# Changing a nanobody against a nuclear transport factor 2 family protein

The target was a nuclear transport factor 2 family protein from the Terrabacteria group, possibly a single domain of it.

Target sequence: MAEHPNATAYRRTAAAFRAGDLAAIEELIEEDVVWHIPGTNRWAGDLRGREAVAAFLAGLIGTGFWLTEHDVFGNDEHVCALSVVGIHQPDLEVETRVVNVFHFRGGRQSERWFFPESLALWDQILGAPPSEQA

Starting nanobody, numbered sequentially rather than by an antibody scheme: QVQLQESGGGLEQPGGSLRLSCATSGVGFTINLMGWYRQAPGKQRELVATFFDNGATEYADFVEGRFTISRDNAKNTVYLQMNGLRPEDTAVYYCHALIFIRDSGVHGFYWGQGTQVTVSS

Computed backbone of the complex, before any changes:
Amino acid sequence: MAEHPNATAYRRTAAAFRAGDLAAIEELIEEDVVWHIPGTNRWAGDLRGREAVAAFLAGLIGTGFWLTEHDVFGNDEHVCALSVVGIHQPDLEVETRVVNVFHFRGGRQSERWFFPESLALWDQILGAPPSEQA
Amino acid sequence: QVQLQESGGGLEQPGGSLRLSCATSGVGFTINLMGWYRQAPGKQRELVATFFDNGATEYADFVEGRFTISRDNAKNTVYLQMNGLRPEDTAVYYCHALIFIRDSGVHGFYWGQGTQVTVSS
Repeated sequence: MAEHPNATAYRRTAAAFRAGDLAAIEELIEEDVVWHIPGTNRWAGDLRGREAVAAFLAGLIGTGFWLTEHDVFGNDEHVCALSVVGIHQPDLEVETRVVNVFHFRGGRQSERWFFPESLALWDQILGAPPSEQA
Repeated sequence: QVQLQESGGGLEQPGGSLRLSCATSGVGFTINLMGWYRQAPGKQRELVATFFDNGATEYADFVEGRFTISRDNAKNTVYLQMNGLRPEDTAVYYCHALIFIRDSGVHGFYWGQGTQVTVSS
């Protein structure tokens, strides 16, 4: 089955993240991108803009966060990634399935939604929100 | 209504020290990270240091251990302690933060107006 170029582009961003190459990821997302992060975790809400998305990804590096893709498919406007995400730390090893839906515009991500199978595990993986001391 | 305000810039001799401060004001927000960029005349803005809400820090390679970023959680203030200053550190230093606004549900970057650091040659 031939893979759509947008699905291939997403696979490149996933591989770049595993390699810690955030610059490569930024080339494949729009400047005005929006990522919708579900749950009640430190990142929950809308990440607006390429810099916000990059900051989120940088914040995951070194935490033991990992991801794999079972399948990725799409068309000119949408990509769907059937994924597993998890975290590997001395006292915490959990994972959950996540369906990712993307809008693409001109070969770059313009919007992303995450649909985790378990919000509770998703929140553990991403980390508890900071205290409301702010 | 969220605002960032820098202070602590000034003129120093090579090898001297300065401490920059950045205070965040407003209500109904949390902060994912705070940090500093700098921009010298005729150059592009470059990242100096970042402090993440989980306590992690990152520094640009040119810092070479001379600068330390820290945060006072009670005041939503970050500091940049700058030691071993060099003439090439001369720049406007900008505070920035990735801030979550509770009412909108949005994370976005906010910037201060900048504070001048000058190191004599």

All structures and changes in binding described here were predicted by computation, not measured.

## Step 1: N32E+N54E

N32E+N54E greatly weakened predicted affinity for the target, and the starting design remained the parent. In CDR1, Asn32 had hydrogen-bonded to the backbone of target Arg42 and rested against Trp43, while Asn54 in CDR2 lay against Arg42. The variant could not be placed reliably on the target. Glutamate might seem a natural partner for arginine, but the binder's Asp53 already paired with Arg42, and glutamate cannot donate a hydrogen bond as an amide can. Either change could have been responsible.

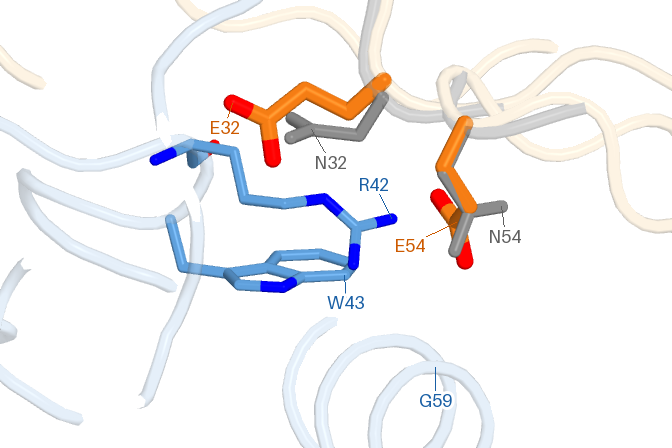
N32E+N54E laid onto the parent's pose near target Arg42, Trp43 and Gly59, with old side chains gray, new ones orange and target residues blue. Only one of the repeated predictions is pictured each time, with dashes for its possible hydrogen bonds; a bond that most other predictions lack is treated as absent in the text.

## Step 2: R102G

What R102G did was reduce predicted binding sharply. Arg102 in CDR3 had formed a salt bridge with Glu132 in the target's C-terminal tail, and with glycine there, no dependable pose emerged. The lost charge pair was a likely cause, although glycine could also have made the loop too flexible.

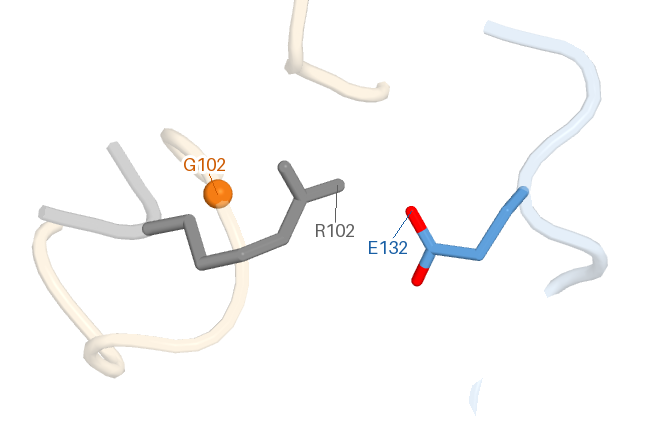
R102G laid onto the parent's pose beside target Glu132.

## Step 3: N32L

With N32L, the nanobody was predicted to be a far looser binder than the parent. Its position on the target became uncertain. Leucine is about the size of asparagine and could in principle lie against target Trp43, but its side chain cannot hydrogen-bond to the Arg42 backbone. This single change suggested that the amide mattered more than greasy bulk.

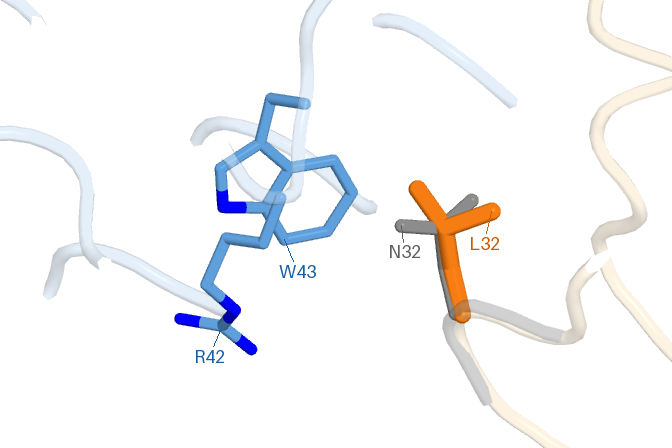
N32L laid onto the parent's pose near target Arg42 and Trp43.

## Step 4: N54S+G105H+V106N

Predicted affinity following N54S+G105H+V106N fell far below the parent's. Asn54 had touched target Arg42. In CDR3, Gly105 had made a main-chain hydrogen bond with Asp46 on a target strand, and Val106 had leaned on Arg48. No convincing complex was obtained, so the changes could not be judged separately. One possibility was that asparagine, which favors extended backbone less than valine does, disturbed the pairing with that strand.

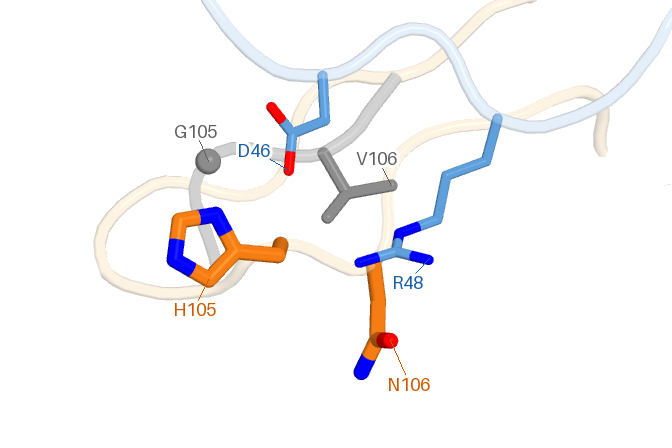
G105H+V106N laid onto the parent's pose near target Asp46 and Arg48.

## Step 5: L33A

L33A gave a better predicted binder, which became the new parent. Leu33 in CDR1 had only grazed Ala55 on a target helix, and alanine made no lasting contact. The binder's Phe109 also lost its packing against target Ala52 and Ala55, while staying on Glu51. The contacts did not explain the gain, though a smaller side chain may have eased crowding.

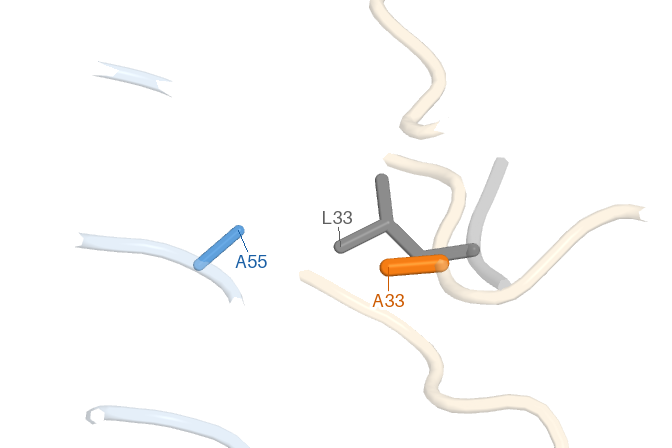
L33A in close-up with target Ala55.

## Step 6: N32I+G105R+F109M

N32I+G105R+F109M appeared to compromise binding in the prediction, and the L33A design stayed the parent. Ile32 still touched target Trp43 but lost the hydrogen bond to the Arg42 backbone. Arg105 kept the main-chain bond to Asp46 and added packing on Gly45, while Met109 took over the contact with Glu51. Elsewhere, the binder's Trp111 reached Glu51, its Asp53 left Pro130, and its His107 left Gly45. Given the result with N32L, the missing amide was the leading suspect.

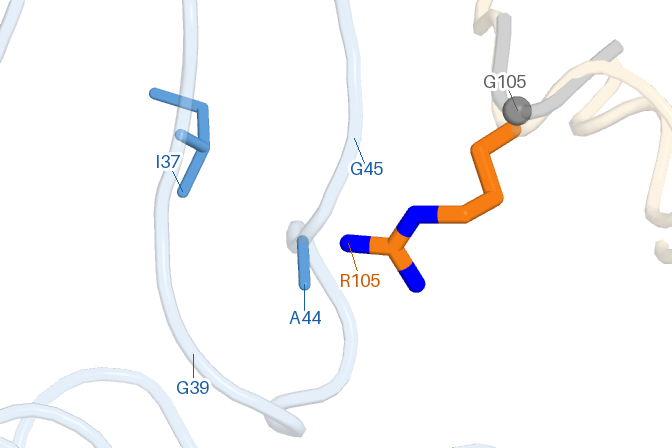
G105R in close-up with target Ile37, Gly39, Ala44 and Gly45.

## Step 7: I31Q+F52L+R102S

I31Q+F52L+R102S severely weakened predicted affinity and left no trustworthy pose. In the parent, Ile31 of CDR1 had touched target Gln133, Phe52 of CDR2 had covered Ala58 and Gly59 on the helix, and Arg102 had both packed and paired with Glu132. Removing that arginine had already been costly by itself, so the other two changes could not be assessed.

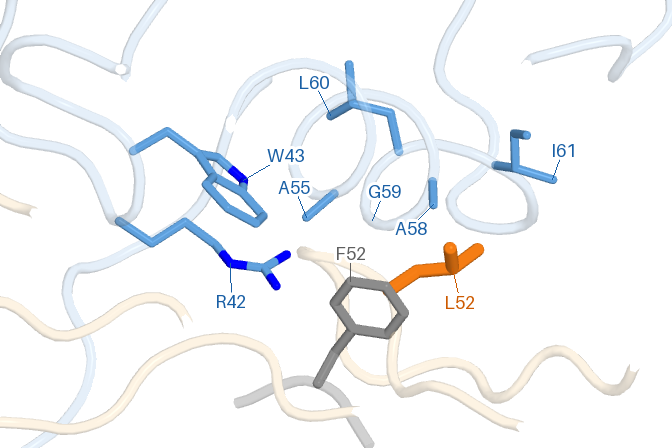
F52L laid onto the parent's pose among target residues including Trp43, Ala58 and Gly59.

## Step 8: F52L+N54Y+V106T

What F52L+N54Y+V106T did was cut predicted binding drastically. The changes affected the binder's contacts with target Ala58 and Gly59, Arg42, and Arg48, respectively, and the model did not settle on a complex. Alanine and glycine leave a flat patch on a helix, which a phenyl ring may cover better than a branched leucine. The bulkier Tyr54 or more polar Thr106 could equally have contributed.

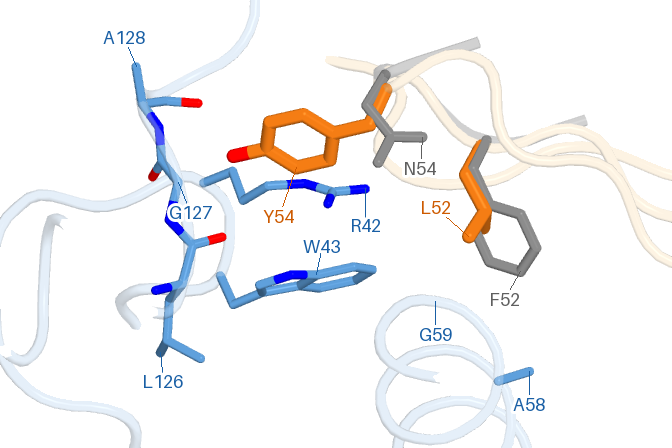
N54Y+F52L laid onto the parent's pose near target Arg42, Trp43, Ala58 and Gly59.

## Step 9: F52W+N54M

With F52W+N54M, the design was again predicted to bind much more loosely than the parent. Both CDR2 side chains grew, one facing target Ala58 and Gly59 and the other Arg42, and no reliable binding mode was found. Keeping an aromatic ring at position 52 was thus not enough in this pairing. The space may have been too tight for tryptophan, or methionine may have been a poor substitute for the small, polar Asn54.

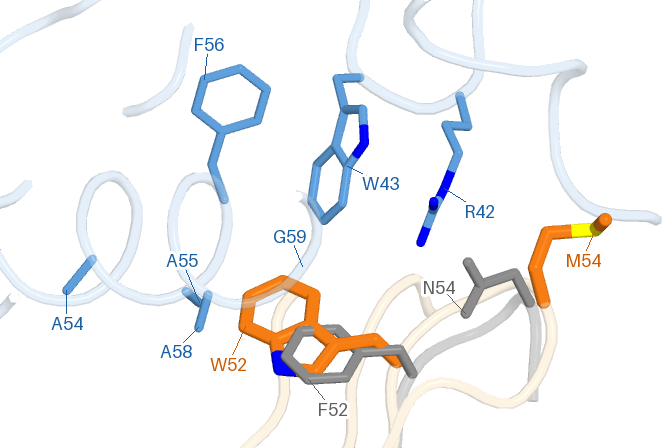
F52W+N54M laid onto the parent's pose near target Arg42, Trp43, Ala58 and Gly59.

## Step 10: E58W

Predicted affinity following E58W decreased steeply relative to the parent. The binder's Glu58 in CDR2 had only brushed the target's Ala58, whereas tryptophan packed against target Leu22. The binder's Phe52 also gained contact with Trp43, and its Trp111 with Glu51. These additions did not account for the loss, and they showed that more packing need not mean a better prediction.

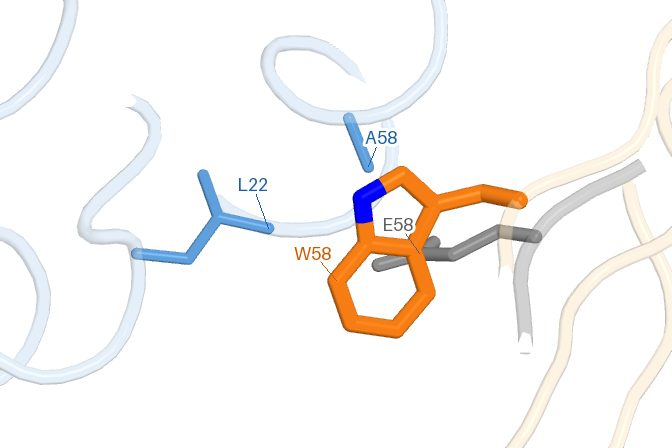
E58W in close-up with target Leu22 and Ala58.

## Step 11: A56L+G105R

A56L+G105R gave a better predicted binder and joined L33A in the parent. Ala56 in CDR2 had made no lasting contact, while leucine lightly touched target Gly59, Ile61, Gly62 and Thr63, where the helix runs into a loop. Arg105 preserved the main-chain bond to Asp46, which needs no particular side chain. The pose shifted, and the binder's Asp53 lost contact with Pro130. Leucine's longer reach may have helped, as may a positive charge near an acidic residue, but no salt bridge from Arg105 was seen and neither change was tested alone.

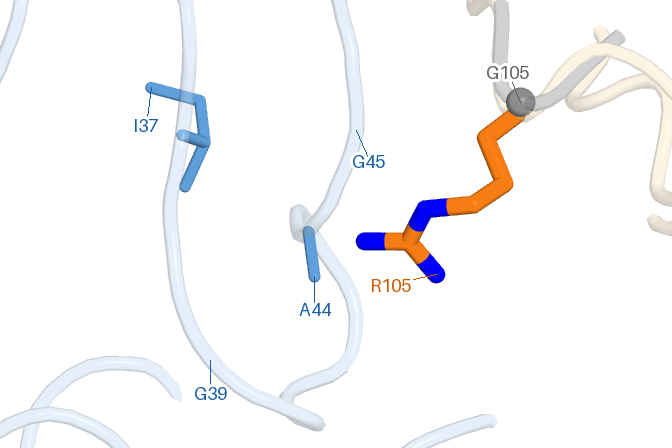
G105R in close-up with target Ile37, Gly39, Ala44 and Gly45.

## Step 12: F100V+V106K

F100V+V106K appeared to compromise predicted binding badly, with no credible pose remaining. Phe100 in CDR3 had made only glancing contact with target Ala44, though it may have supported the loop's shape. Val106 had packed on Arg48, so lysine would have brought like charges together. Both explanations were plausible, and this step could not separate them.

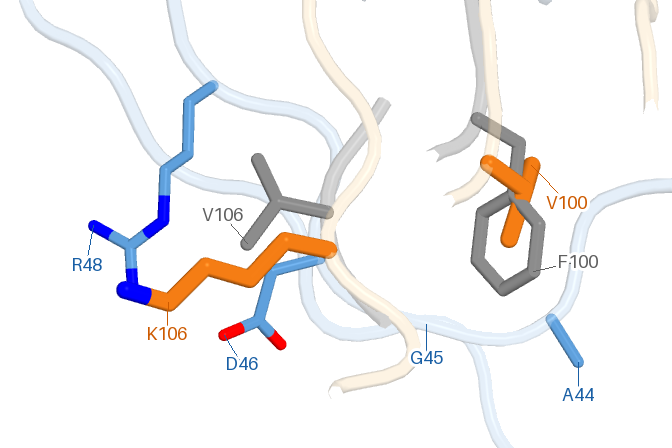
V106K+F100V in close-up with target Ala44, Gly45, Asp46 and Arg48.

## Step 13: L56Q+H107R+F109M

L56Q+H107R+F109M improved predicted affinity, and all three changes were carried forward. Gln56 exchanged leucine's light touches for a hydrogen bond to the backbone of target Ala58. In CDR3, His107 had hydrogen-bonded to the backbone of Trp43 and Ala44, packed on Trp43, Gly45 and Leu47, and paired main chain to main chain with Asp46 and Arg48. Arg107 kept all of this except the Gly45 contact and also reached the Arg42 backbone. Met109 lay against Glu51, as phenylalanine had.

The pose shifted again, and the binder's Arg102 regained its salt bridge with Glu132, which had lapsed in the parent. Arginine's long side chain and multiple donors suit a loop with exposed carbonyls, but the gain belonged to the three changes together.

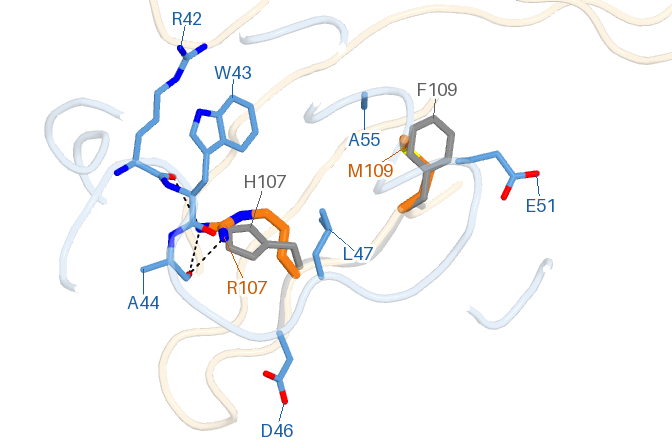
H107R+F109M in close-up with target residues including Arg42, Trp43, Ala44 and Glu51.

## Step 14: F29Y+F52P

What F29Y+F52P did was lower predicted binding greatly. Phe29 in CDR1 had packed on target Gln133 and shared a main-chain hydrogen bond with it, but tyrosine scarcely reached it. Pro52 gave up the packing on Ala58 and Gly59. The binder's Arg105 picked up Gly45, yet Asn32 lost its bond to the Arg42 backbone and Asn54 lost its contact with that residue. Proline may have distorted CDR2 as well as removing the ring, though the tyrosine could have shared the blame.

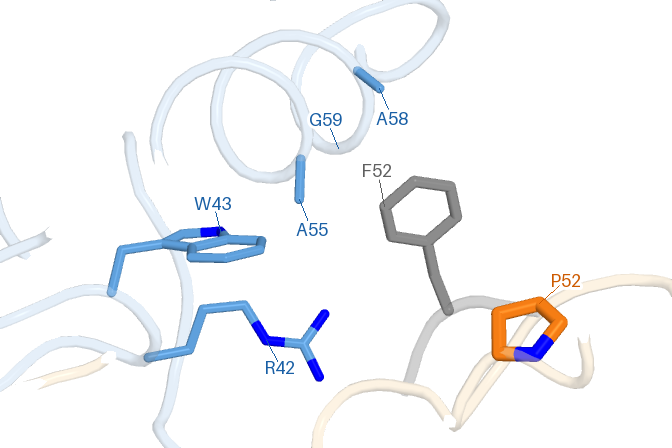
F52P in close-up with target Arg42, Trp43, Ala55, Ala58 and Gly59.

## Step 15: Q56N+L98F+R102A

With Q56N+L98F+R102A, the nanobody was a far looser predicted binder than the parent. The shorter Asn56 lost the hydrogen bond to target Ala58, and Ala102 lost hold of Glu132. Leu98 in CDR3 had packed on target Trp43 and Ala52, and phenylalanine extended this to Leu47, Ala55 and Phe56. Whether that wider contact was useful or merely crowded remained unclear, since the polar losses could have masked a benefit.

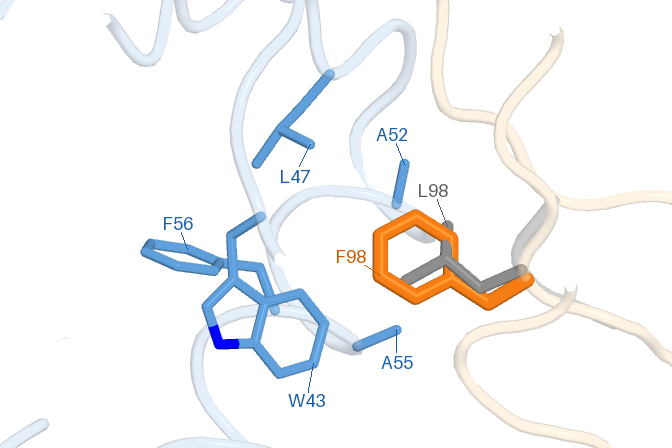
L98F in close-up with target Trp43, Leu47, Ala52, Ala55 and Phe56.

## The resulting design

The best design was the one from step 13, carrying L33A+A56Q+G105R+H107R+F109M. It was predicted to bind far better than the starting nanobody, with a confidently modelled interface.

Final sequence: QVQLQESGGGLEQPGGSLRLSCATSGVGFTINAMGWYRQAPGKQRELVATFFDNGQTEYADFVEGRFTISRDNAKNTVYLQMNGLRPEDTAVYYCHALIFIRDSRVRGMYWGQGTQVTVSS

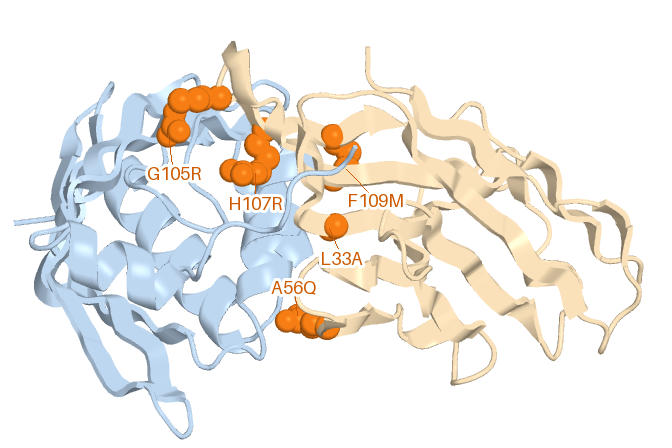
The whole final complex, with the target pale blue, the binder pale orange and side chains that differ from the start as orange spheres.

## What this target wants from a binder

The predictions favored hydrogen bonds to the target's backbone from Arg42 to Arg48. On the binder, that meant an amide at 32, a donor such as arginine at 107, and main-chain pairing through 105 and 107. Around this core, Asp53 paired with target Arg42, Asn54 lay against it, and Val106 rested on Arg48.

Along the target helix, the preferred binder had Phe52 over Ala58 and Gly59, Gln56 reaching the Ala58 backbone, Leu98 between Trp43 and Ala52, Met109 on Glu51, and a small residue at 33. At the target's tail, it used Arg102 against Glu132 and Phe29 against Gln133.

On the evidence of single changes, the predictions disfavored leucine at 32, glycine at 102 and tryptophan at 58. Every replacement of the binder's Phe52, Asn54 or Val106 also fared poorly, but always alongside other changes, so the case for keeping them was less direct. Overall, the predictions favored preserving the polar anchors and did not reward extra packing when those were lost.